# Mutational refinement of a minibinder against a response regulator receiver protein

The starting design was a 63-residue minibinder that laid two helices against a response regulator receiver protein from Catenovulum agarivorans. Every structure and binding outcome described here was computed rather than measured.

Target sequence: MNILLVDDNASVRGVLAQALETHGYQVTTADNGLAGLNAAKNGCYDFIVTDYKMPIIDGVKLIENITTDLKFPKSKVLLLTTEVSDKAKFIFEKLKINWLAKPVEAAQLLKQLPQVPTPQIA

Starting binder: SNNMSPKERVELMIKRTERHIAEARAAHGGKLPKKDERIVEAYIRDVKRHMRRLDRAERRANQ

The predicted pose of the binder on its target:
């Protein structure tokens, strides 16, 4: 189960990546939106988690590029945002973008992801 | 074209991304802050590397 995590805050990115890895996910990280687009072009991911406010390419632009140009399904994308104004929420709803408010607990994030398959035990 | 290959989809994404970079530069008077211009430079290098990899994979698939 491969996750792409895009967040320009090194502390947040590190904490979330470690939590995901501890729960059996394989995590690729990117520290900006352009690096995130490059990662999405280069690999196959089961889920993509992105920060909203980033220089050059923000999380909304990132999601629109990957879902339009790479046909990545929006049901497998999650936006993490401190911006939760009515205007921002209207944009997220109009574009059908799934989101969580920051700060995000690792447990909240894990609930949004595809389950890691349970090993078959004889 | 009507049936885009994975390479063609990536090419389309690159064009859209170039537009976003141009818009960001225009918002900063034609040049981004130094840190952000370095991010763009790194992106361009990675795109070129990725396109070479896609070209090699496409040739192998075509035999």
């Amino acid at each position: 189960m491969n996750i792409l995590l895009v967040d320009d805050n090194a502390s947040v990115r590190g904490v979330l990546a470690q939590a995901l890895e501890t729960h059996g996910y394989q995590v690729t990280t990117a520290d900006n939106g352009l690096a995130g687009l490059n990662a999405a072009k280069n690999g196959c991911y089961d889920f993509i988690v992105t920060d909203y406010k980033m220089p050059i390419i923000d999380g909304v632009k990132l999601i629109e590029n990957i879902t339009t140009d790479l046909k990545f399904p929006k049901s497998k994308v999650l936006l993490l945002t401190t911006e939760v104004s009515d205007k921002a929420k209207f944009i997220f709803e109009k574009l059908k973008i799934n989101w969580l408010a920051k700060p995000v607990e690792a447990a909240q994030l894990l609930k949004q992801l595809p389950q890691v398959p349970t090993p078959q035990i004889a | 074209s009507n049936n885009m290959s994975p390479k063609e989809r990536v090419e389309l994404m690159i064009k859209r991304t170039e537009r976003h970079i141009a818009e960001a530069r225009a918002a900063h008077g034609g040049k981004l802050p130094k840190k952000d211009e370095r991010i763009v430079e790194a992106y361009i290098r990675d795109v070129k590397r990725h396109m070479r990899r896609l070209d090699r994979a496409e040739r192998r698939a075509n035999q």

On the binder's first helix, M13 lay against target L37, K41, N65, D69 and L70, R16 formed a salt bridge with target D69, and H20 hydrogen-bonded to target N65. On the second helix, Y43 covered target L34 and N38, while H50 met target K41 and N42. Binder residues A24, L32, D36 and I39 gathered around I56 in a target loop. Each round mutated the best design so far, called the reference, and was judged against it.

1. The verdict on H50N was essentially unchanged predicted binding. Asparagine kept the hydrogen bond to target N42 but gave up the histidine's packing against target K41, suggesting that the ring was dispensable. The starting design remained the reference.

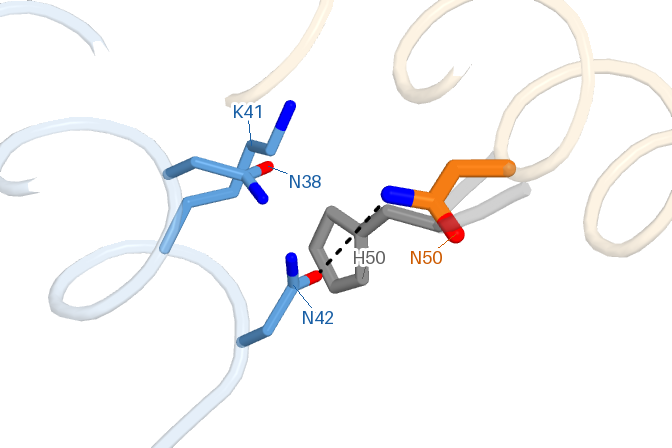
H50N with target N38, K41 and N42, showing the old side chain in gray, the new one in orange and target residues in blue. Dashes in these pictures mark polar contacts in a single prediction; the text counts only contacts that most of the models share.

2. Two mutations were made to the binder, T17M/I39L, and the predicted outcome was a steep decline in binding. T17 had rested on target L37, and I39 on target N32, L34 and I56. The variant could not be placed reliably on the target, and neither mutation could be blamed individually. Both were discarded.

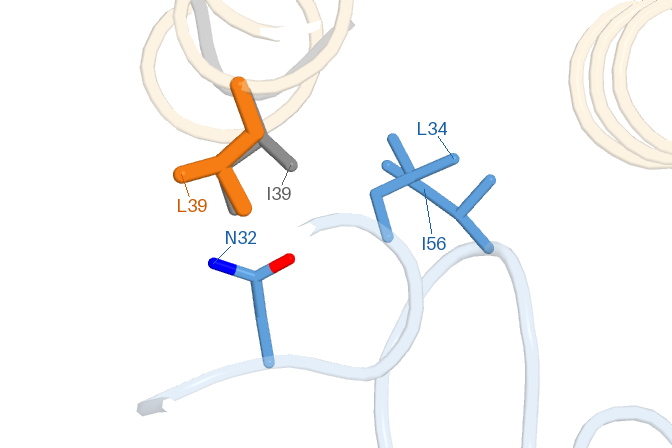
I39L with target N32, L34 and I56.

3. After A24Q, the binder was predicted to bind much more tightly. Glutamine only grazed target I56, where alanine had packed, so its own contacts did not explain the gain. The benefit may have come from adjustments elsewhere: binder H20 traded its hydrogen bond with target N65 for one to the backbone of target I56, and binder I14 and D46 reached target K41 and N38, respectively. This variant became the reference.

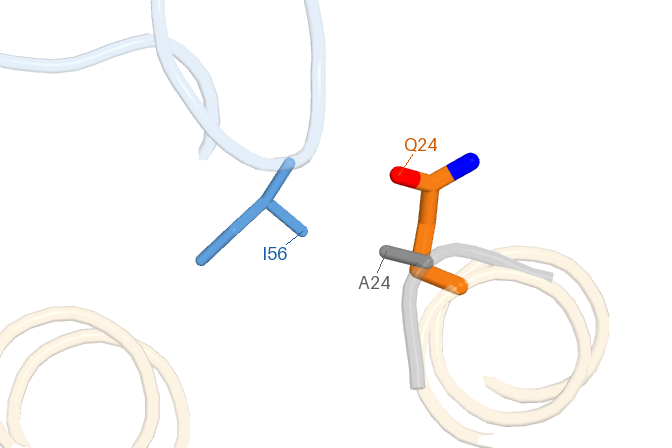
A24Q beside target I56.

4. In variant T17V, computed affinity fell far below the reference. Valine resembles threonine in shape but has a methyl group in place of the hydroxyl. Packing against target L37 gave way to glancing contacts with target L34, L37 and N65, and binder L32 left target I56. The hydroxyl may have helped seat the first helix, and threonine was retained.

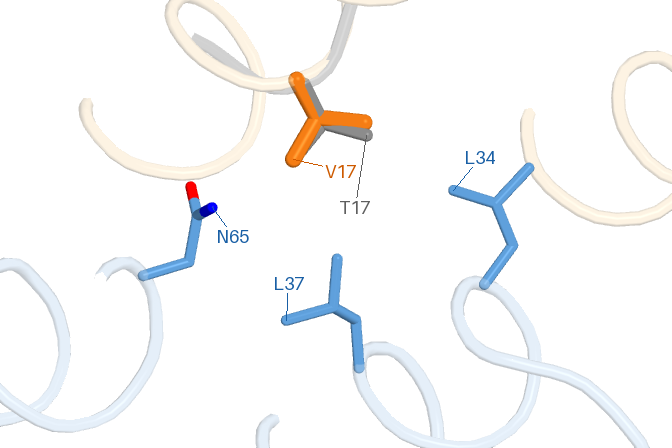
T17V with target L34, L37 and N65.

5. Binding was next assessed for V40Y, which was predicted to bind far less strongly than the reference. This second-helix valine had only brushed target L34 and I56, yet tyrosine left no dependable model of the complex. A large aromatic ring may not have fitted there, and the mutation was dropped.

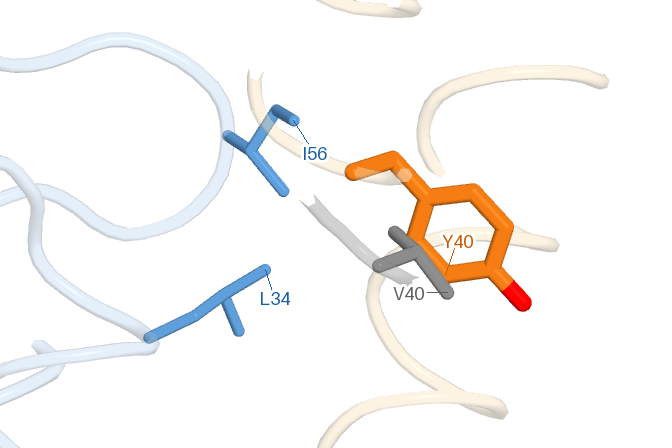
V40Y near target L34 and I56.

6. The model suggested that I39M left affinity lower than before. Methionine kept contact with target N32 and I56 but exchanged target L34 for P55, while binder H20 lost its hydrogen bond to the target backbone. The longer, unbranched chain may have disturbed the way this particular reference sat. Isoleucine stayed.

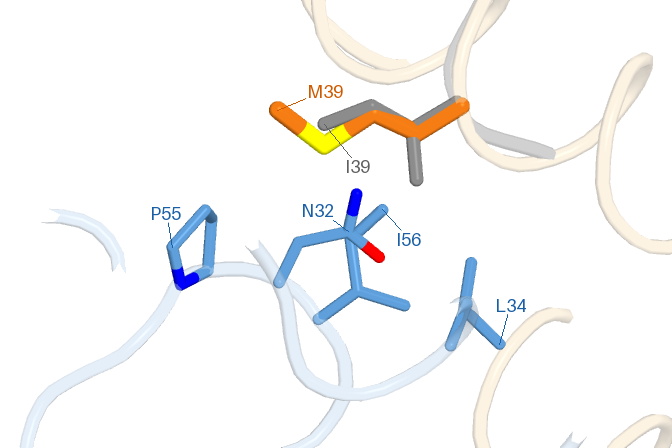
I39M with target N32, L34, P55 and I56.

7. The verdict on R9K was sharply reduced predicted binding. Arginine on the first helix had lain against target D69 and K71, whereas lysine scarcely reached D69. Binder D46 also lost its salt bridge to target K41. Since the charge was conserved, arginine's reach and flat guanidinium group probably mattered, and it was kept.

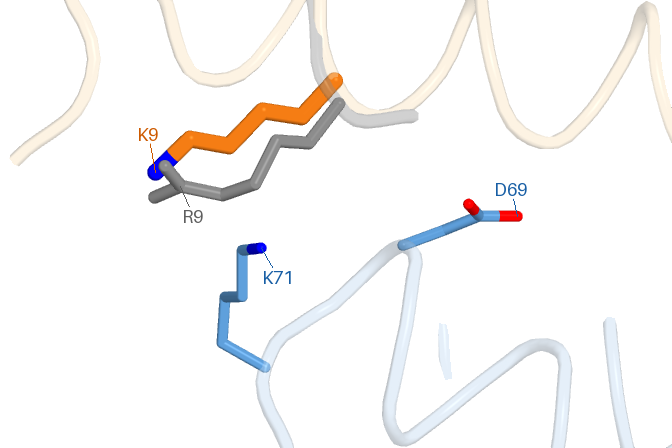
R9K with target D69 and K71.

8. The mutation L32S was made in the binder's connecting loop, and the computed outcome was a large decline in binding. Leucine had packed against target I56, and with serine no convincing bound arrangement emerged. A small polar side chain presumably could not replace that hydrophobic contact. The reference stood.

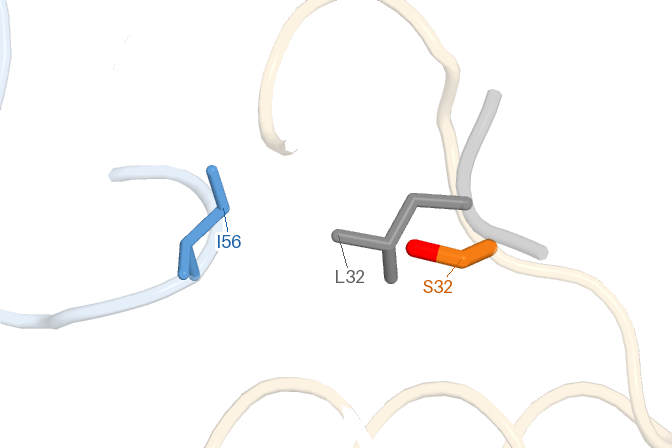
L32S near target I56, with the variant superimposed on the earlier design's pose.

9. After H20Q, the binder was expected to bind more tightly. Glutamine gave up the hydrogen bond to the backbone of target I56 but kept target I57, added packing against target K61 and hydrogen-bonded to target N65. Its flexible amide appeared to suit this polar helical surface. Binder L12 and R16 also gained packing against target D69. The new reference carried H20Q/A24Q.

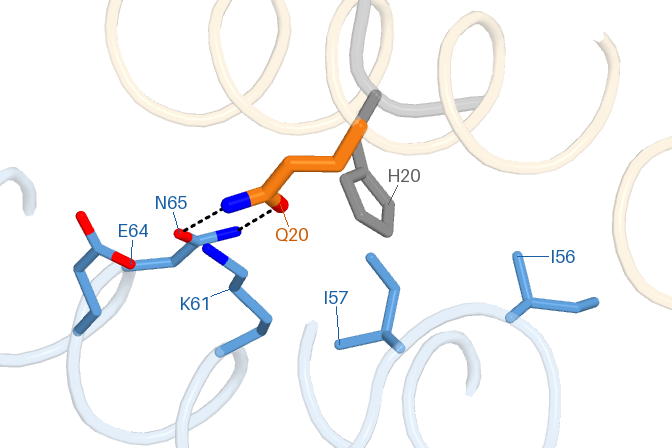
H20Q with target I56, I57, K61, E64 and N65.

10. For variant L12I/D36R, modelled affinity decreased greatly relative to the reference. Position 12 still touched target D69, and arginine at 36 added target P55 to the existing I56 contact. However, binder I39 and V40 lost contact with target N32 and I56, respectively. Either the charge reversal or a β-branched residue in the first helix could have been responsible, and neither was adopted.

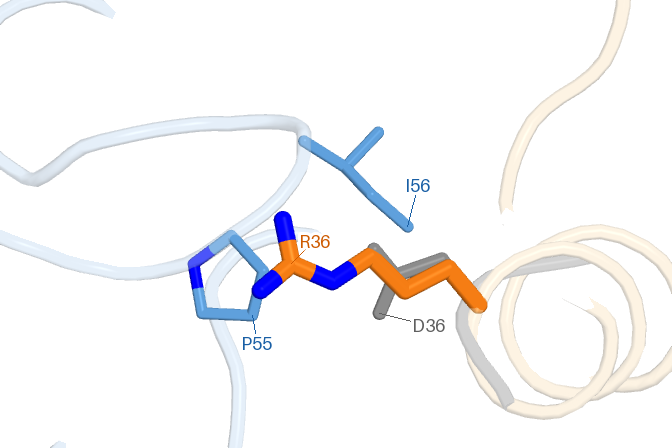
D36R with target P55 and I56.

11. When Q24A/H50Q was assessed, the variant was predicted to bind much less strongly than the reference. Alanine touched target I56, as glutamine by now did. Q50 hydrogen-bonded to target K41 and N42 but no longer packed against the lysine, and binder T17 lost a hydrogen bond to target N65. Undoing the mutation from round 3 was a plausible cause, although it was not isolated here. The pair was rejected.

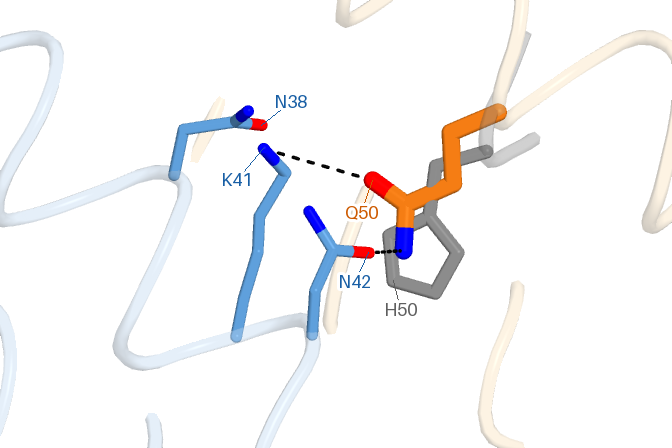
H50Q with target N38, K41 and N42.

12. The model suggested that V47T left affinity about where it was. Valine had only skimmed target N38 and K41, whereas threonine hydrogen-bonded to both. Meanwhile, binder D46 lost its contacts with target N38, K41 and N42, so one set of polar interactions seemed to replace another. The mutation was not carried forward.

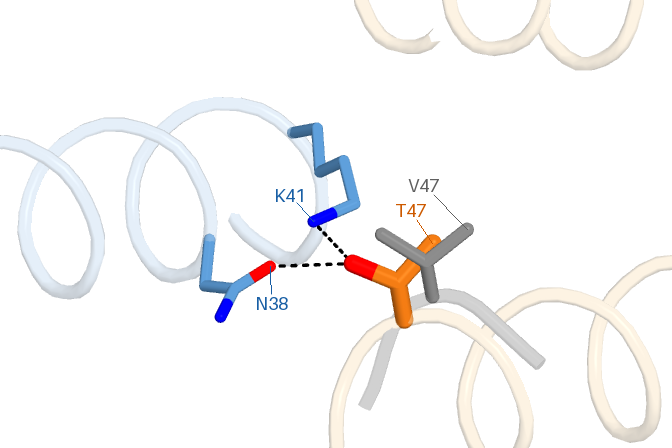
V47T with target N38 and K41.

13. The verdict on R38A was no appreciable change in predicted binding. Neither arginine nor alanine at this second-helix position made lasting contact with the target, consistent with a site outside the interface. The reference was kept.

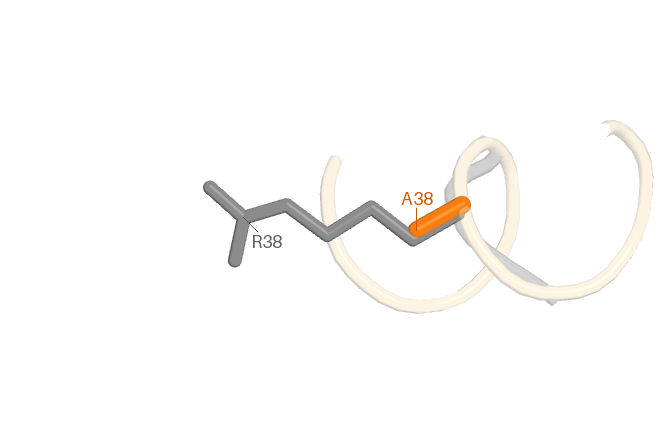
R38A, with no target residue near enough to be drawn.

14. The binder next received A42K, and the outcome for modelled binding was essentially no change. Alanine had lightly touched target N38, while lysine found no steady partner. Binder H50 and R53 gained hydrogen bonds to target K41 and N42, respectively, perhaps offsetting the contacts lost by binder D46. Alanine was retained.

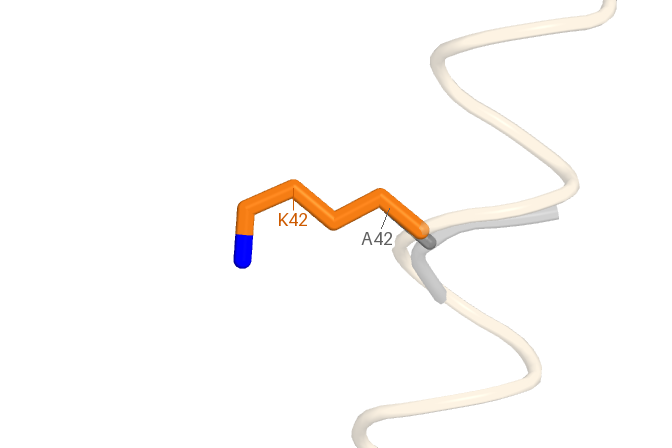
A42K, with no target residue close enough to appear.

15. After R9F/A42S, the binder was predicted to bind far more loosely. R9 had packed against target K71 despite their like charges, and A42 had grazed target N38. The variant had no trustworthy placement from which to read new contacts. Loss of the arginine would agree with round 7, but a contribution from serine could not be excluded. Both mutations were dropped.

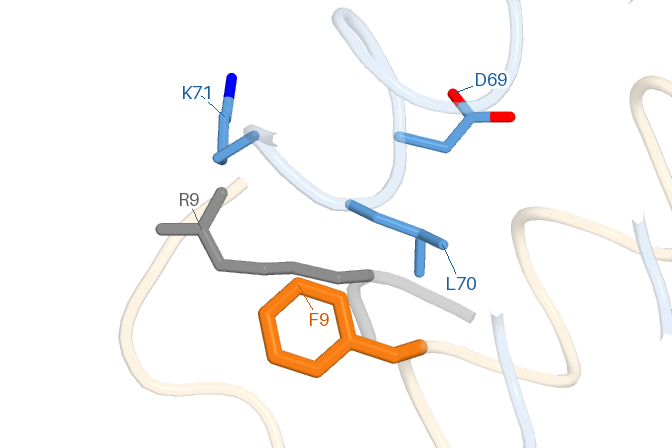
R9F with target D69, L70 and K71.

16. In variant D36Q/H50T, predicted affinity increased relative to the reference. Glutamine removed a negative charge beside hydrophobic target I56 and extended the packing to target P55. Threonine preserved the histidine's contacts with target K41 and N42 and added a hydrogen bond to the lysine, while binder R53 gained one to target N42. Similar contacts had appeared in rounds 10 and 11, so they were not sufficient in themselves, and neither mutation could be credited alone. Both entered the reference.

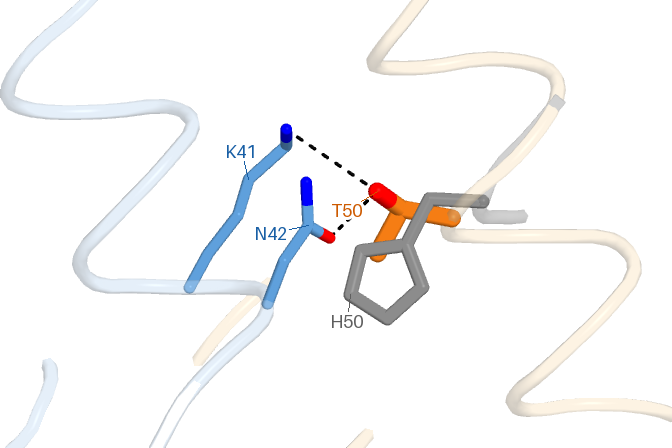
H50T with target K41 and N42.

17. I39M was assessed again on this background, and the variant was predicted to bind about as strongly as the reference. As in round 6, methionine exchanged target L34 for P55, but this time no contacts were lost elsewhere. Its earlier cost therefore seemed to depend on the surrounding residues. Isoleucine was kept.

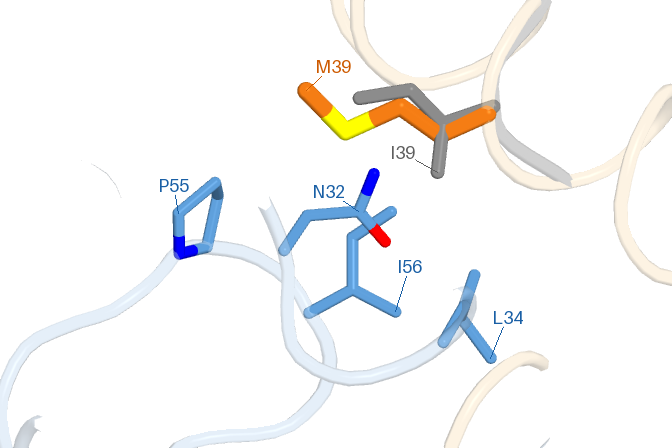
I39M among target N32, L34, P55 and I56.

18. The model suggested that Q20D left affinity much lower than before. Aspartate formed a salt bridge with target K61 but lost the hydrogen bond to target N65, and binder M13 and T17 also lost their contacts with that asparagine. The new charge pair apparently could not make up for the network supported by the longer, neutral glutamine, which stayed.

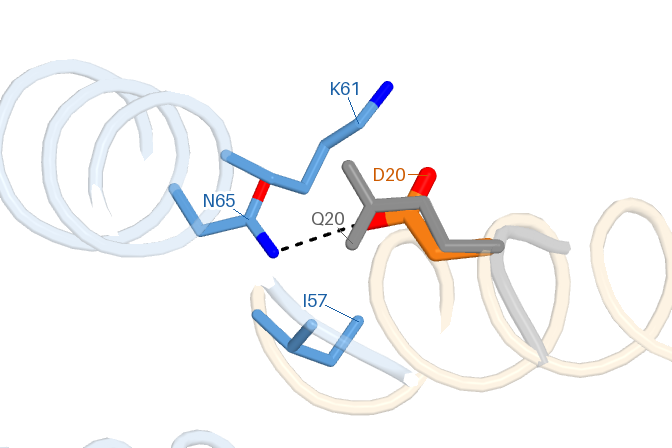
Q20D with target I57, K61 and N65.

19. The verdict on L12A was roughly unchanged computed binding. Alanine still lay against target D69, and binder R16 and V40 picked up contacts with target T68 and I56, respectively. Leucine's bulk seemed unnecessary, but removing it offered no clear advantage, and the reference stood.

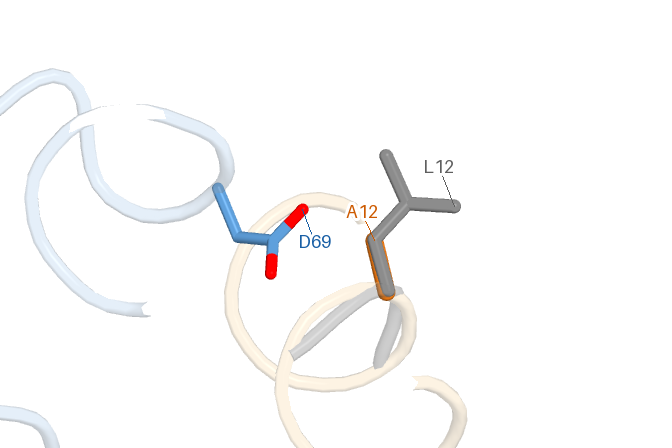
L12A beside target D69.

The best design was the reference from round 16, carrying H20Q/A24Q/D36Q/H50T. It was predicted to bind far better than the starting design, and its interface was modelled with confidence.

Final binder: SNNMSPKERVELMIKRTERQIAEQRAAHGGKLPKKQERIVEAYIRDVKRTMRRLDRAERRANQ

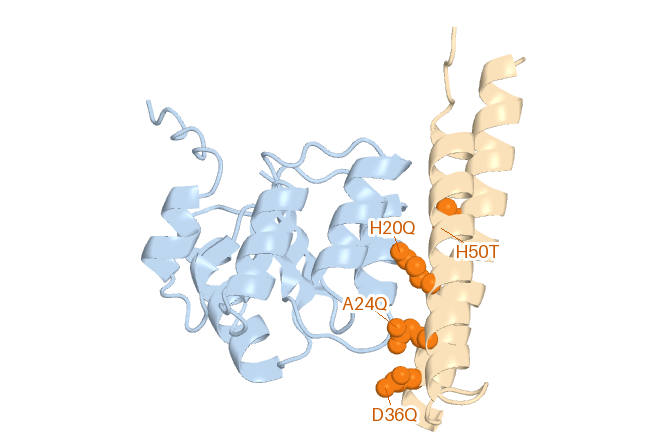
The final complex, with the target in pale blue, the binder in pale orange and side chains that differ from the start as orange spheres.

Overall, the predictions favored a binder that engaged three neighboring patches. Along target K61 to K71, they favored arginine at binder position 9, threonine at 17 and glutamine at 20, the latter two hydrogen-bonding to target N65. Binder M13 supplied broad packing and R16 a salt bridge to target D69, although neither was varied. Around target L34, P55 and I56, they favored aliphatic binder residues at 32, 39 and 40, flanked by glutamines at 24 and 36. At target N38, K41 and N42, the preferred design combined the unvaried binder Y43 with polar partners D46, T50 and R53. The support for Q36 and T50 applied only to the pair.

The predictions argued against serine at binder position 32, a bulky aromatic at 40, a short acidic chain at 20, and even the conservative mutations R9K and T17V. Alanine at 12 or 38, lysine at 42 and threonine at 47 were tolerated without gain. An added hydrogen bond or salt bridge did not ensure better predicted binding, particularly when neighboring contacts were lost in exchange.